# Antibody contacts on a DHHA1 domain-containing protein

The binder covered two helices, a glycine-containing loop and the neighbouring strands of a DHHA1 domain-containing protein from a Flavobacteriales bacterium. It was an antibody Fv, with its heavy chain mainly over the loop and its light chain over the helices. All structures were modelled rather than measured, so every effect on binding is a prediction.

Target: MNYGLSVKGVRLAAFFMERPDRVKISMRSKGLLPVDRFLSAHFDGGGHANAAGGQSTAPLPEVVARFMELLPSFIAAHPE

Starting design: VH: DVQLQESGPSLVKPSQTLSLTCSVTGDSITRGGWSWIRKFPGNRLEYMGYVNSAGKTYYNPSLKSRISITRDTSKNQYYLDLNSVTTEDTATYYCANRFKDYWGQGTLVTVSA VL: DIVLTQSPATLSVTPGNSVSLSCRASQSIGSFLHWYQQKSHESPRLLIKAASKLVSGIPSRFSGSGSGTDFTLSINSVETEDFGMYFCQQYLEPIITFGGGTKLEIK

Backbone model:
Amino acid sequence: MNYGLSVKGVRLAAFFMERPDRVKISMRSKGLLPVDRFLSAHFDGGGHANAAGGQSTAPLPEVVARFMELLPSFIAAHPE
Amino acid sequence: DVQLQESGPSLVKPSQTLSLTCSVTGDSITRGGWSWIRKFPGNRLEYMGYVNSAGKTYYNPSLKSRISITRDTSKNQYYLDLNSVTTEDTATYYCANRFKDYWGQGTLVTVSA
Amino acid sequence: DIVLTQSPATLSVTPGNSVSLSCRASQSIGSFLHWYQQKSHESPRLLIKAASKLVSGIPSRFSGSGSGTDFTLSINSVETEDFGMYFCQQYLEPIITFGGGTKLEIK
């Protein structure tokens, strides 16, 4: 099951894709928010500063909840 | 039940390479992130780096020229190589999971002539 | 590099009294801070995650507060089993850093 998220003012998008053994995350951003660092630090991920992937073995609701919990603090720590 | 166990020499001579193994049971090292952390005499902790599920490594900049973290997924083991050690590398070395609170018991490595 | 500065370096306390341990970050880290306890001859144990969230199984006398650059670990009514080292740890970035630690010892 796929799930998308867009956050105003930061110009980012996130997509969550359920797989049999994990949830995969894809993020894209514009500007200076380094989404690769967010995903590598928190979701076993990596990529480029504006286009990155991640993953988790937790169920989708838990992954989304943790993502939404962490993202505002990460944005606040990386002001433009 | 995830368990991590460090193994390797307890004594290494200066200028040599310190090589340690972390054996993981109860989880696959192809998932998550797998770290090396050390504690110096005097109780200072230093995060050395980790390898992620894709095999990509992230190293503490202070160690970048000397550190290598590798893995053997068929043995469910990951490794630390620290080159050109000095007595200042004497520490207890821990393997740990990057994303969950799983730690090995630690292994003391003394660097001495 | 994100530097965490813990104070005091050593804290002497009589069991039953309450204490607070300080951790300051060199830049804003939001709530991306963990607190660990490490007793002699043991591996570190996670006490508080995300600055203020008590880990399951940790006694309720432990609490955490703060965000941004200033963080506090509080221990209400210290027990003899609480003596040891306490470390803060930032996880904002892929490379973790630890504070220098506070040694909690019996007065």

Numbering is sequential along each chain and follows no antibody scheme.

## The target loop and its flanking helices

Trial 1 combined heavy-chain G32→N, S53→H and R98→F, and ranked far worse than the start. G32 had hydrogen-bonded through its backbone to target D44, S53 had bonded to target D44 and Q55, and R98 to the backbone of target A41. The variant could not be placed reliably, but these replacements may have crowded or broken that polar network.

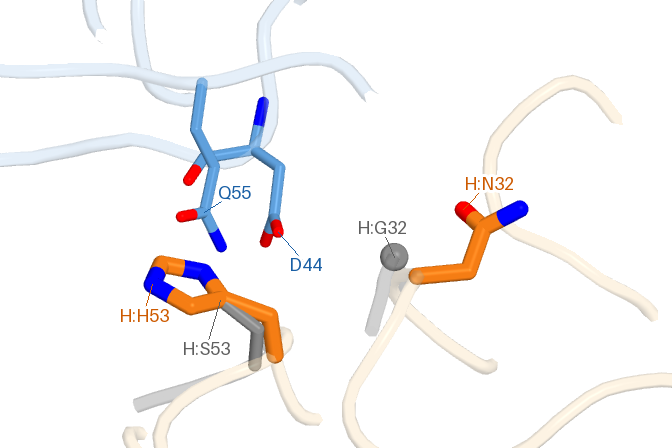
Heavy-chain S53→H and G32→N overlaid on the earlier pose near target D44 and Q55, with old side chains gray, new ones orange and target residues blue. Throughout, dashed lines are the polar contacts of just the one model drawn; the description keeps to bonds found in a majority of the models.

Trial 2, light-chain F32→W, L92→P and E93→G, was predicted to weaken binding greatly. F32 had rested against target H42, L70, S73 and F74, and L92 against target F74, A77 and H78. E93 had formed a salt bridge with target R37 and a hydrogen bond with target H78. The new pose was uncertain, but glycine could supply neither side-chain interaction, and proline may have distorted CDR-L3.

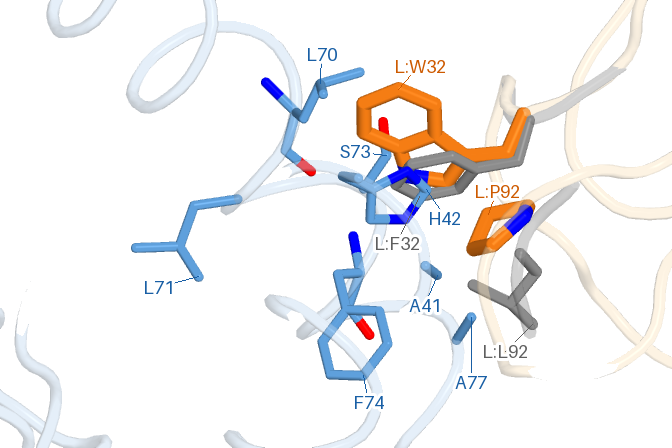
Light-chain F32→W and L92→P overlaid on the earlier pose near target H42, L70, F74 and A77.

Trial 3 joined heavy-chain Y50→H to light-chain F32→L and L92→S, and ranked worse. Heavy-chain Y50 had bonded to the backbone of target S40. The smaller light-chain residues may have covered the helices less well, although no dependable pose showed this.

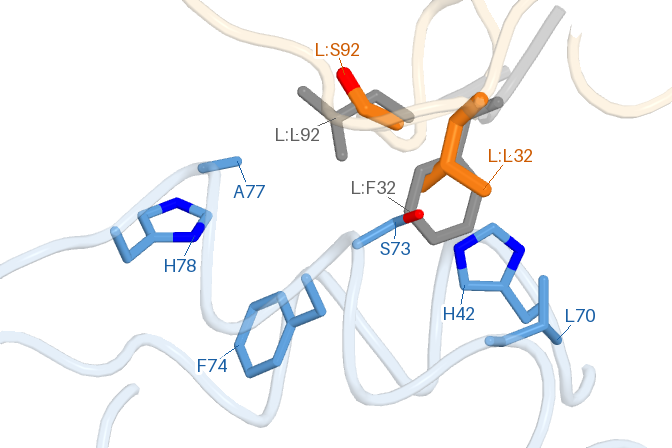
Light-chain F32→L and L92→S beside target H42, L70, F74 and A77.

## The heavy-chain face

Trial 4 made the single mutation heavy-chain F99→Y, and the modelled interface improved. This CDR-H3 ring still lay against target H42 and D44, and now also hydrogen-bonded to the backbone of target S40. Light-chain P94 gained contact with that serine too. The hydroxyl apparently added a polar anchor without costing any packing. This became the running best.

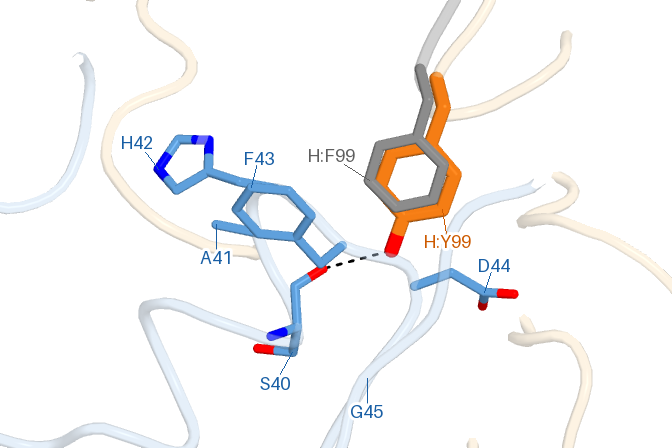
Heavy-chain F99→Y beside target S40, H42 and D44.

Trial 5 added heavy-chain R31→Y and Y50→F with light-chain I95→L, and was predicted to strengthen binding. Heavy-chain R31, in CDR-H1, had lacked a steady partner in the running best. Its replacement hydrogen-bonded to target D21 and R22 and lay against them and target Q55 and T57. Heavy-chain F50 lost the bond to target S40, and light-chain position 95 made no lasting contact before or after. The new tyrosine plausibly helped, though it was not isolated. All three mutations were carried forward.

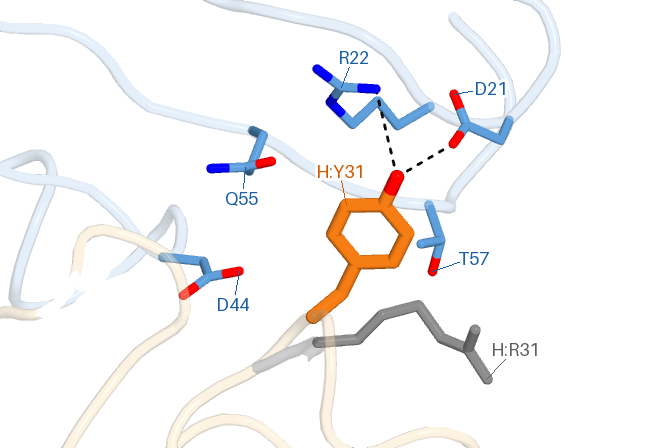
Heavy-chain R31→Y beside target D21, R22, Q55 and T57.

Trial 6, heavy-chain S53→H and Y99→R with light-chain F32→Y, was expected to give a much weaker binder. It replaced the serine bonded to target D44 and Q55, and altered two rings touching target H42. With no trustworthy pose, the cause remained unclear.

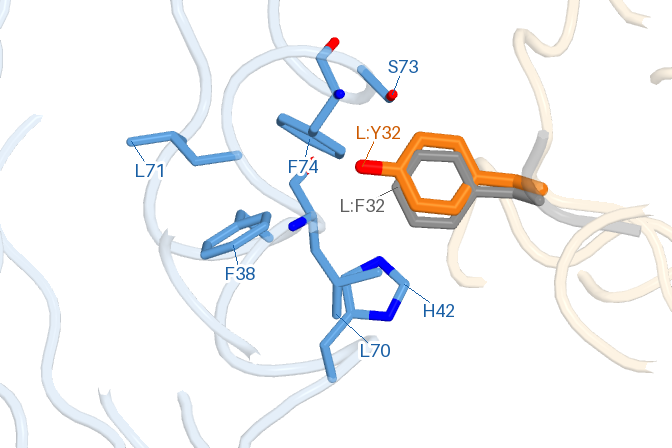
Light-chain F32→Y overlaid on the earlier pose near target H42, L70, S73 and F74.

## The light-chain face

Trial 7 tested heavy-chain Y31→S with light-chain F32→I and I96→L, and ranked about the same, so it was not kept. Heavy-chain S31 lost the tyrosine's contacts. Light-chain I32 held target L70 and S73 but no longer reached target H42 or F74, while light-chain position 96 remained without a steady partner. Contacts elsewhere shifted both ways, and did not clearly explain why the losses cost so little.

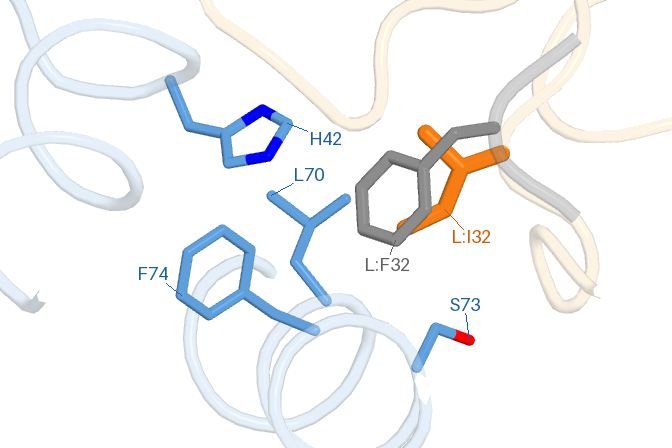
Light-chain F32→I beside target H42, L70, S73 and F74.

In trial 8, light-chain V55→L left predicted binding essentially unchanged. Neither side chain at this CDR-L2 position steadily touched the target. Heavy-chain Y99 gained a bond to the backbone of target D44, while light-chain L92 lost its backbone bond to target H42. The running best stood.

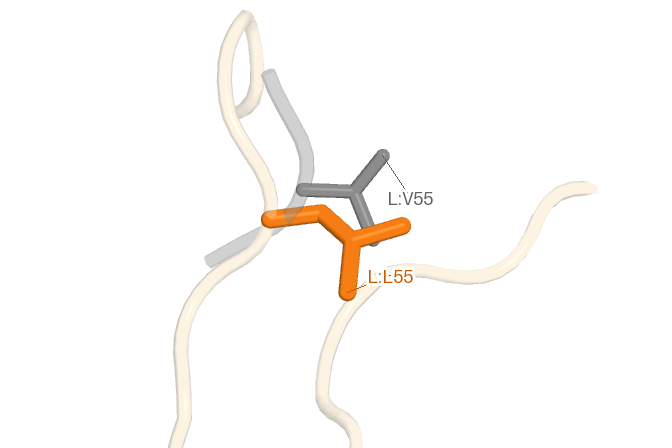
Light-chain V55→L, with no target residue near enough to draw.

With heavy-chain Y58→F and light-chain S28→Y and P94→Q in trial 9, the modelled interface deteriorated sharply. Heavy-chain Y58 had hydrogen-bonded to target S40, which phenylalanine's ring could not replicate. Light-chain P94 had sat against target R37, S40 and A41, while light-chain S28 only grazed target A77. Losing proline's rigidity may have mattered, but the variant's placement was unresolved.

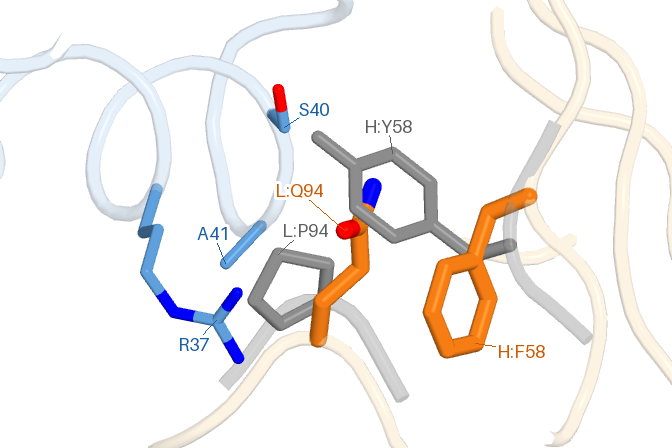
Light-chain P94→Q and heavy-chain Y58→F overlaid on the earlier pose near target R37, S40 and A41.

Trial 10 combined light-chain Q27→M, F32→I and V55→L, and was expected to give a stronger binder. In CDR-L1, methionine reached target A77 where glutamine had made no steady contact, and isoleucine kept only target L70 of the ring's partners. Light-chain L55 stayed off the target, and heavy-chain Y99 again bonded to the backbone of target D44. Since the other two mutations had appeared in neutral trials, methionine's nonpolar contact was a plausible but unproven contributor. All three entered the running best.

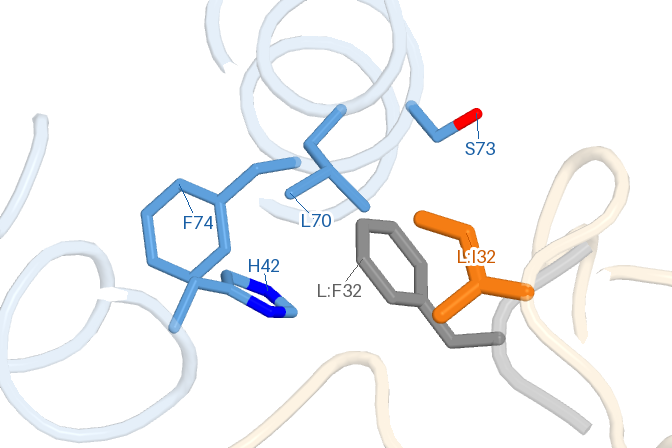
Light-chain F32→I beside target H42, L70, S73 and F74.

## The stretch from target S40 to G46

Trial 11, heavy-chain Y31→R and Y99→F with light-chain P94→D, ranked far worse. Heavy-chain R31 lost the packing against target R22 and Q55, and heavy-chain F99 kept its ring contacts but lost the bonds to the backbone of target S40 and D44. Light-chain D94 traded packing against target R37 and A41 for hydrogen bonds to target S40 and A41. The missing hydroxyl fitted the lesson of trial 4, and partly burying an acid may have added a cost.

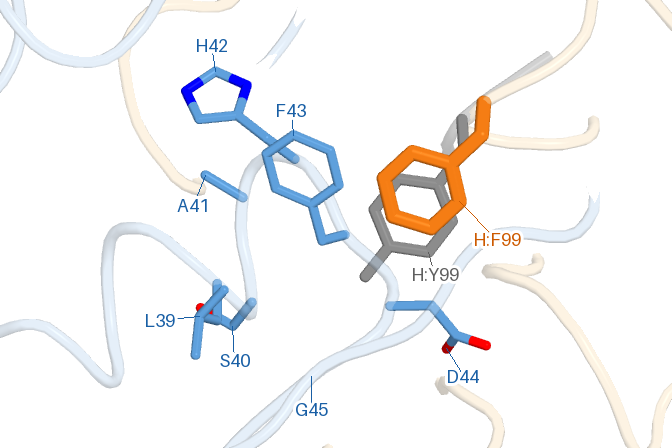
Heavy-chain Y99→F beside target S40, A41, H42 and D44.

Trial 12 introduced heavy-chain G32→R, A54→H and Y58→Q, and was predicted to weaken binding greatly. G32 had bonded to target D44, A54 had brushed target G45 and G46, and Y58 had covered target S40. No reliable pose emerged, but arginine and histidine may have been too large so near the loop.

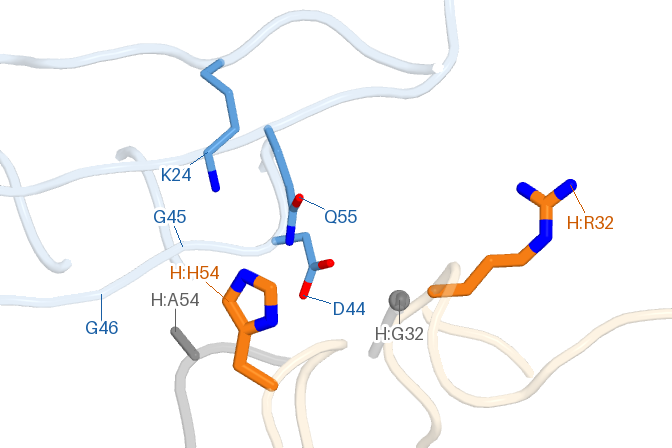
Heavy-chain A54→H and G32→R overlaid on the earlier pose near target D44, G45, G46 and Q55.

In trial 13, heavy-chain Y31→S, G32→D and Y99→K made the modelled interface deteriorate. All three positions lost steady contact, including their hold on target R22, H42 and D44. The new aspartate may have been repelled by target D44, and a fresh salt bridge to that residue from heavy-chain R98 evidently did not compensate.

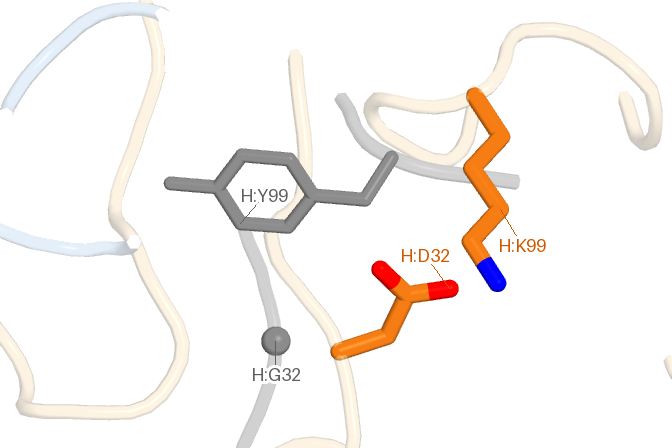
Heavy-chain Y99→K and G32→D, with the old binder overlaid on the new pose and no target residue near enough to draw.

## The helices beneath CDR-L1 and CDR-L3

Trial 14 paired heavy-chain R98→Y with light-chain I32→W and Y91→L, giving what was expected to be a much weaker binder. Heavy-chain R98 had bonded to the backbone of target A41, light-chain I32 had touched target L70, and light-chain Y91 had skimmed both and target H42. Tryptophan may have been too bulky, but the pose was too uncertain to tell.

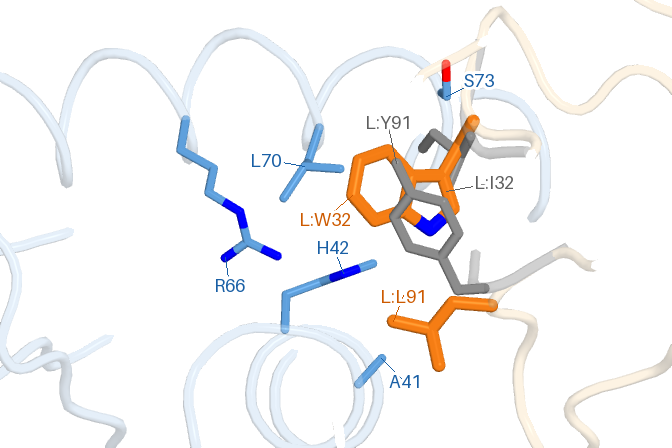
Light-chain I32→W and Y91→L overlaid on the earlier pose near target A41, H42, L70 and S73.

Trial 15, heavy-chain S53→K with light-chain S31→Y and E93→W, ranked far worse. Heavy-chain S53 had bonded to target D44 and Q55, and light-chain E93 to target R37 and H78, whereas light-chain S31 had scarcely reached target S73. Disrupting both polar anchors was a likely cause, though the new contacts could not be established.

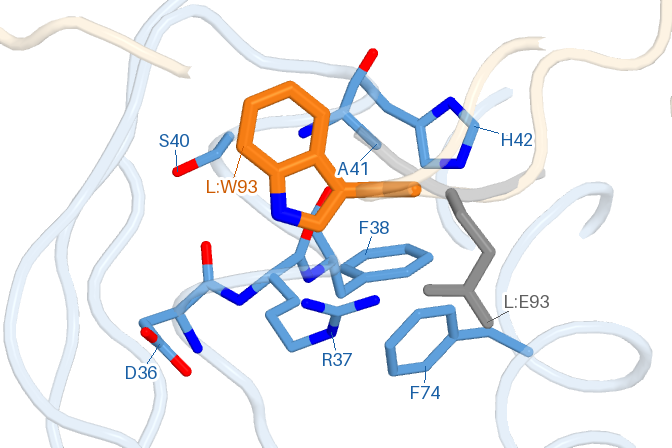
Light-chain E93→W overlaid on the earlier pose near target R37, A41 and F74.

## The whole interface

The best design came from trial 10 and ranked far better than the start, with a confidently predicted interface. It carried heavy-chain R31→Y, Y50→F and F99→Y, and light-chain Q27→M, F32→I, V55→L and I95→L.

Final design: VH: DVQLQESGPSLVKPSQTLSLTCSVTGDSITYGGWSWIRKFPGNRLEYMGFVNSAGKTYYNPSLKSRISITRDTSKNQYYLDLNSVTTEDTATYYCANRYKDYWGQGTLVTVSA VL: DIVLTQSPATLSVTPGNSVSLSCRASMSIGSILHWYQQKSHESPRLLIKAASKLLSGIPSRFSGSGSGTDFTLSINSVETEDFGMYFCQQYLEPLITFGGGTKLEIK

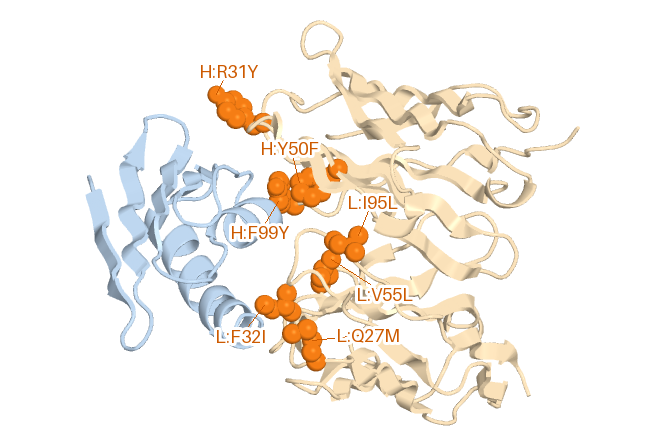
The final complex, with the target pale blue, the binder pale orange and side chains that differ from the start as orange spheres.

The predictions most directly favored tyrosine at heavy-chain 99, its ring against target H42 and its hydroxyl available to the nearby backbone. The other interface preferences were inferred from grouped mutations. Around target D44, the predictions favored small residues, heavy-chain G32 and S53, with heavy-chain Y58 and R98 holding target S40 and A41. Over the helices they favored nonpolar light-chain L92 and P94, and acidic light-chain E93 facing target R37. Heavy-chain Y31 and light-chain M27 extended the packing at the edges, and light-chain 32 accepted phenylalanine or isoleucine.

The predictions argued against bulk or charge at heavy-chain 32 and 53, basic residues at heavy-chain 99, anything larger than phenylalanine at light-chain 32, and replacing light-chain L92, E93 or P94.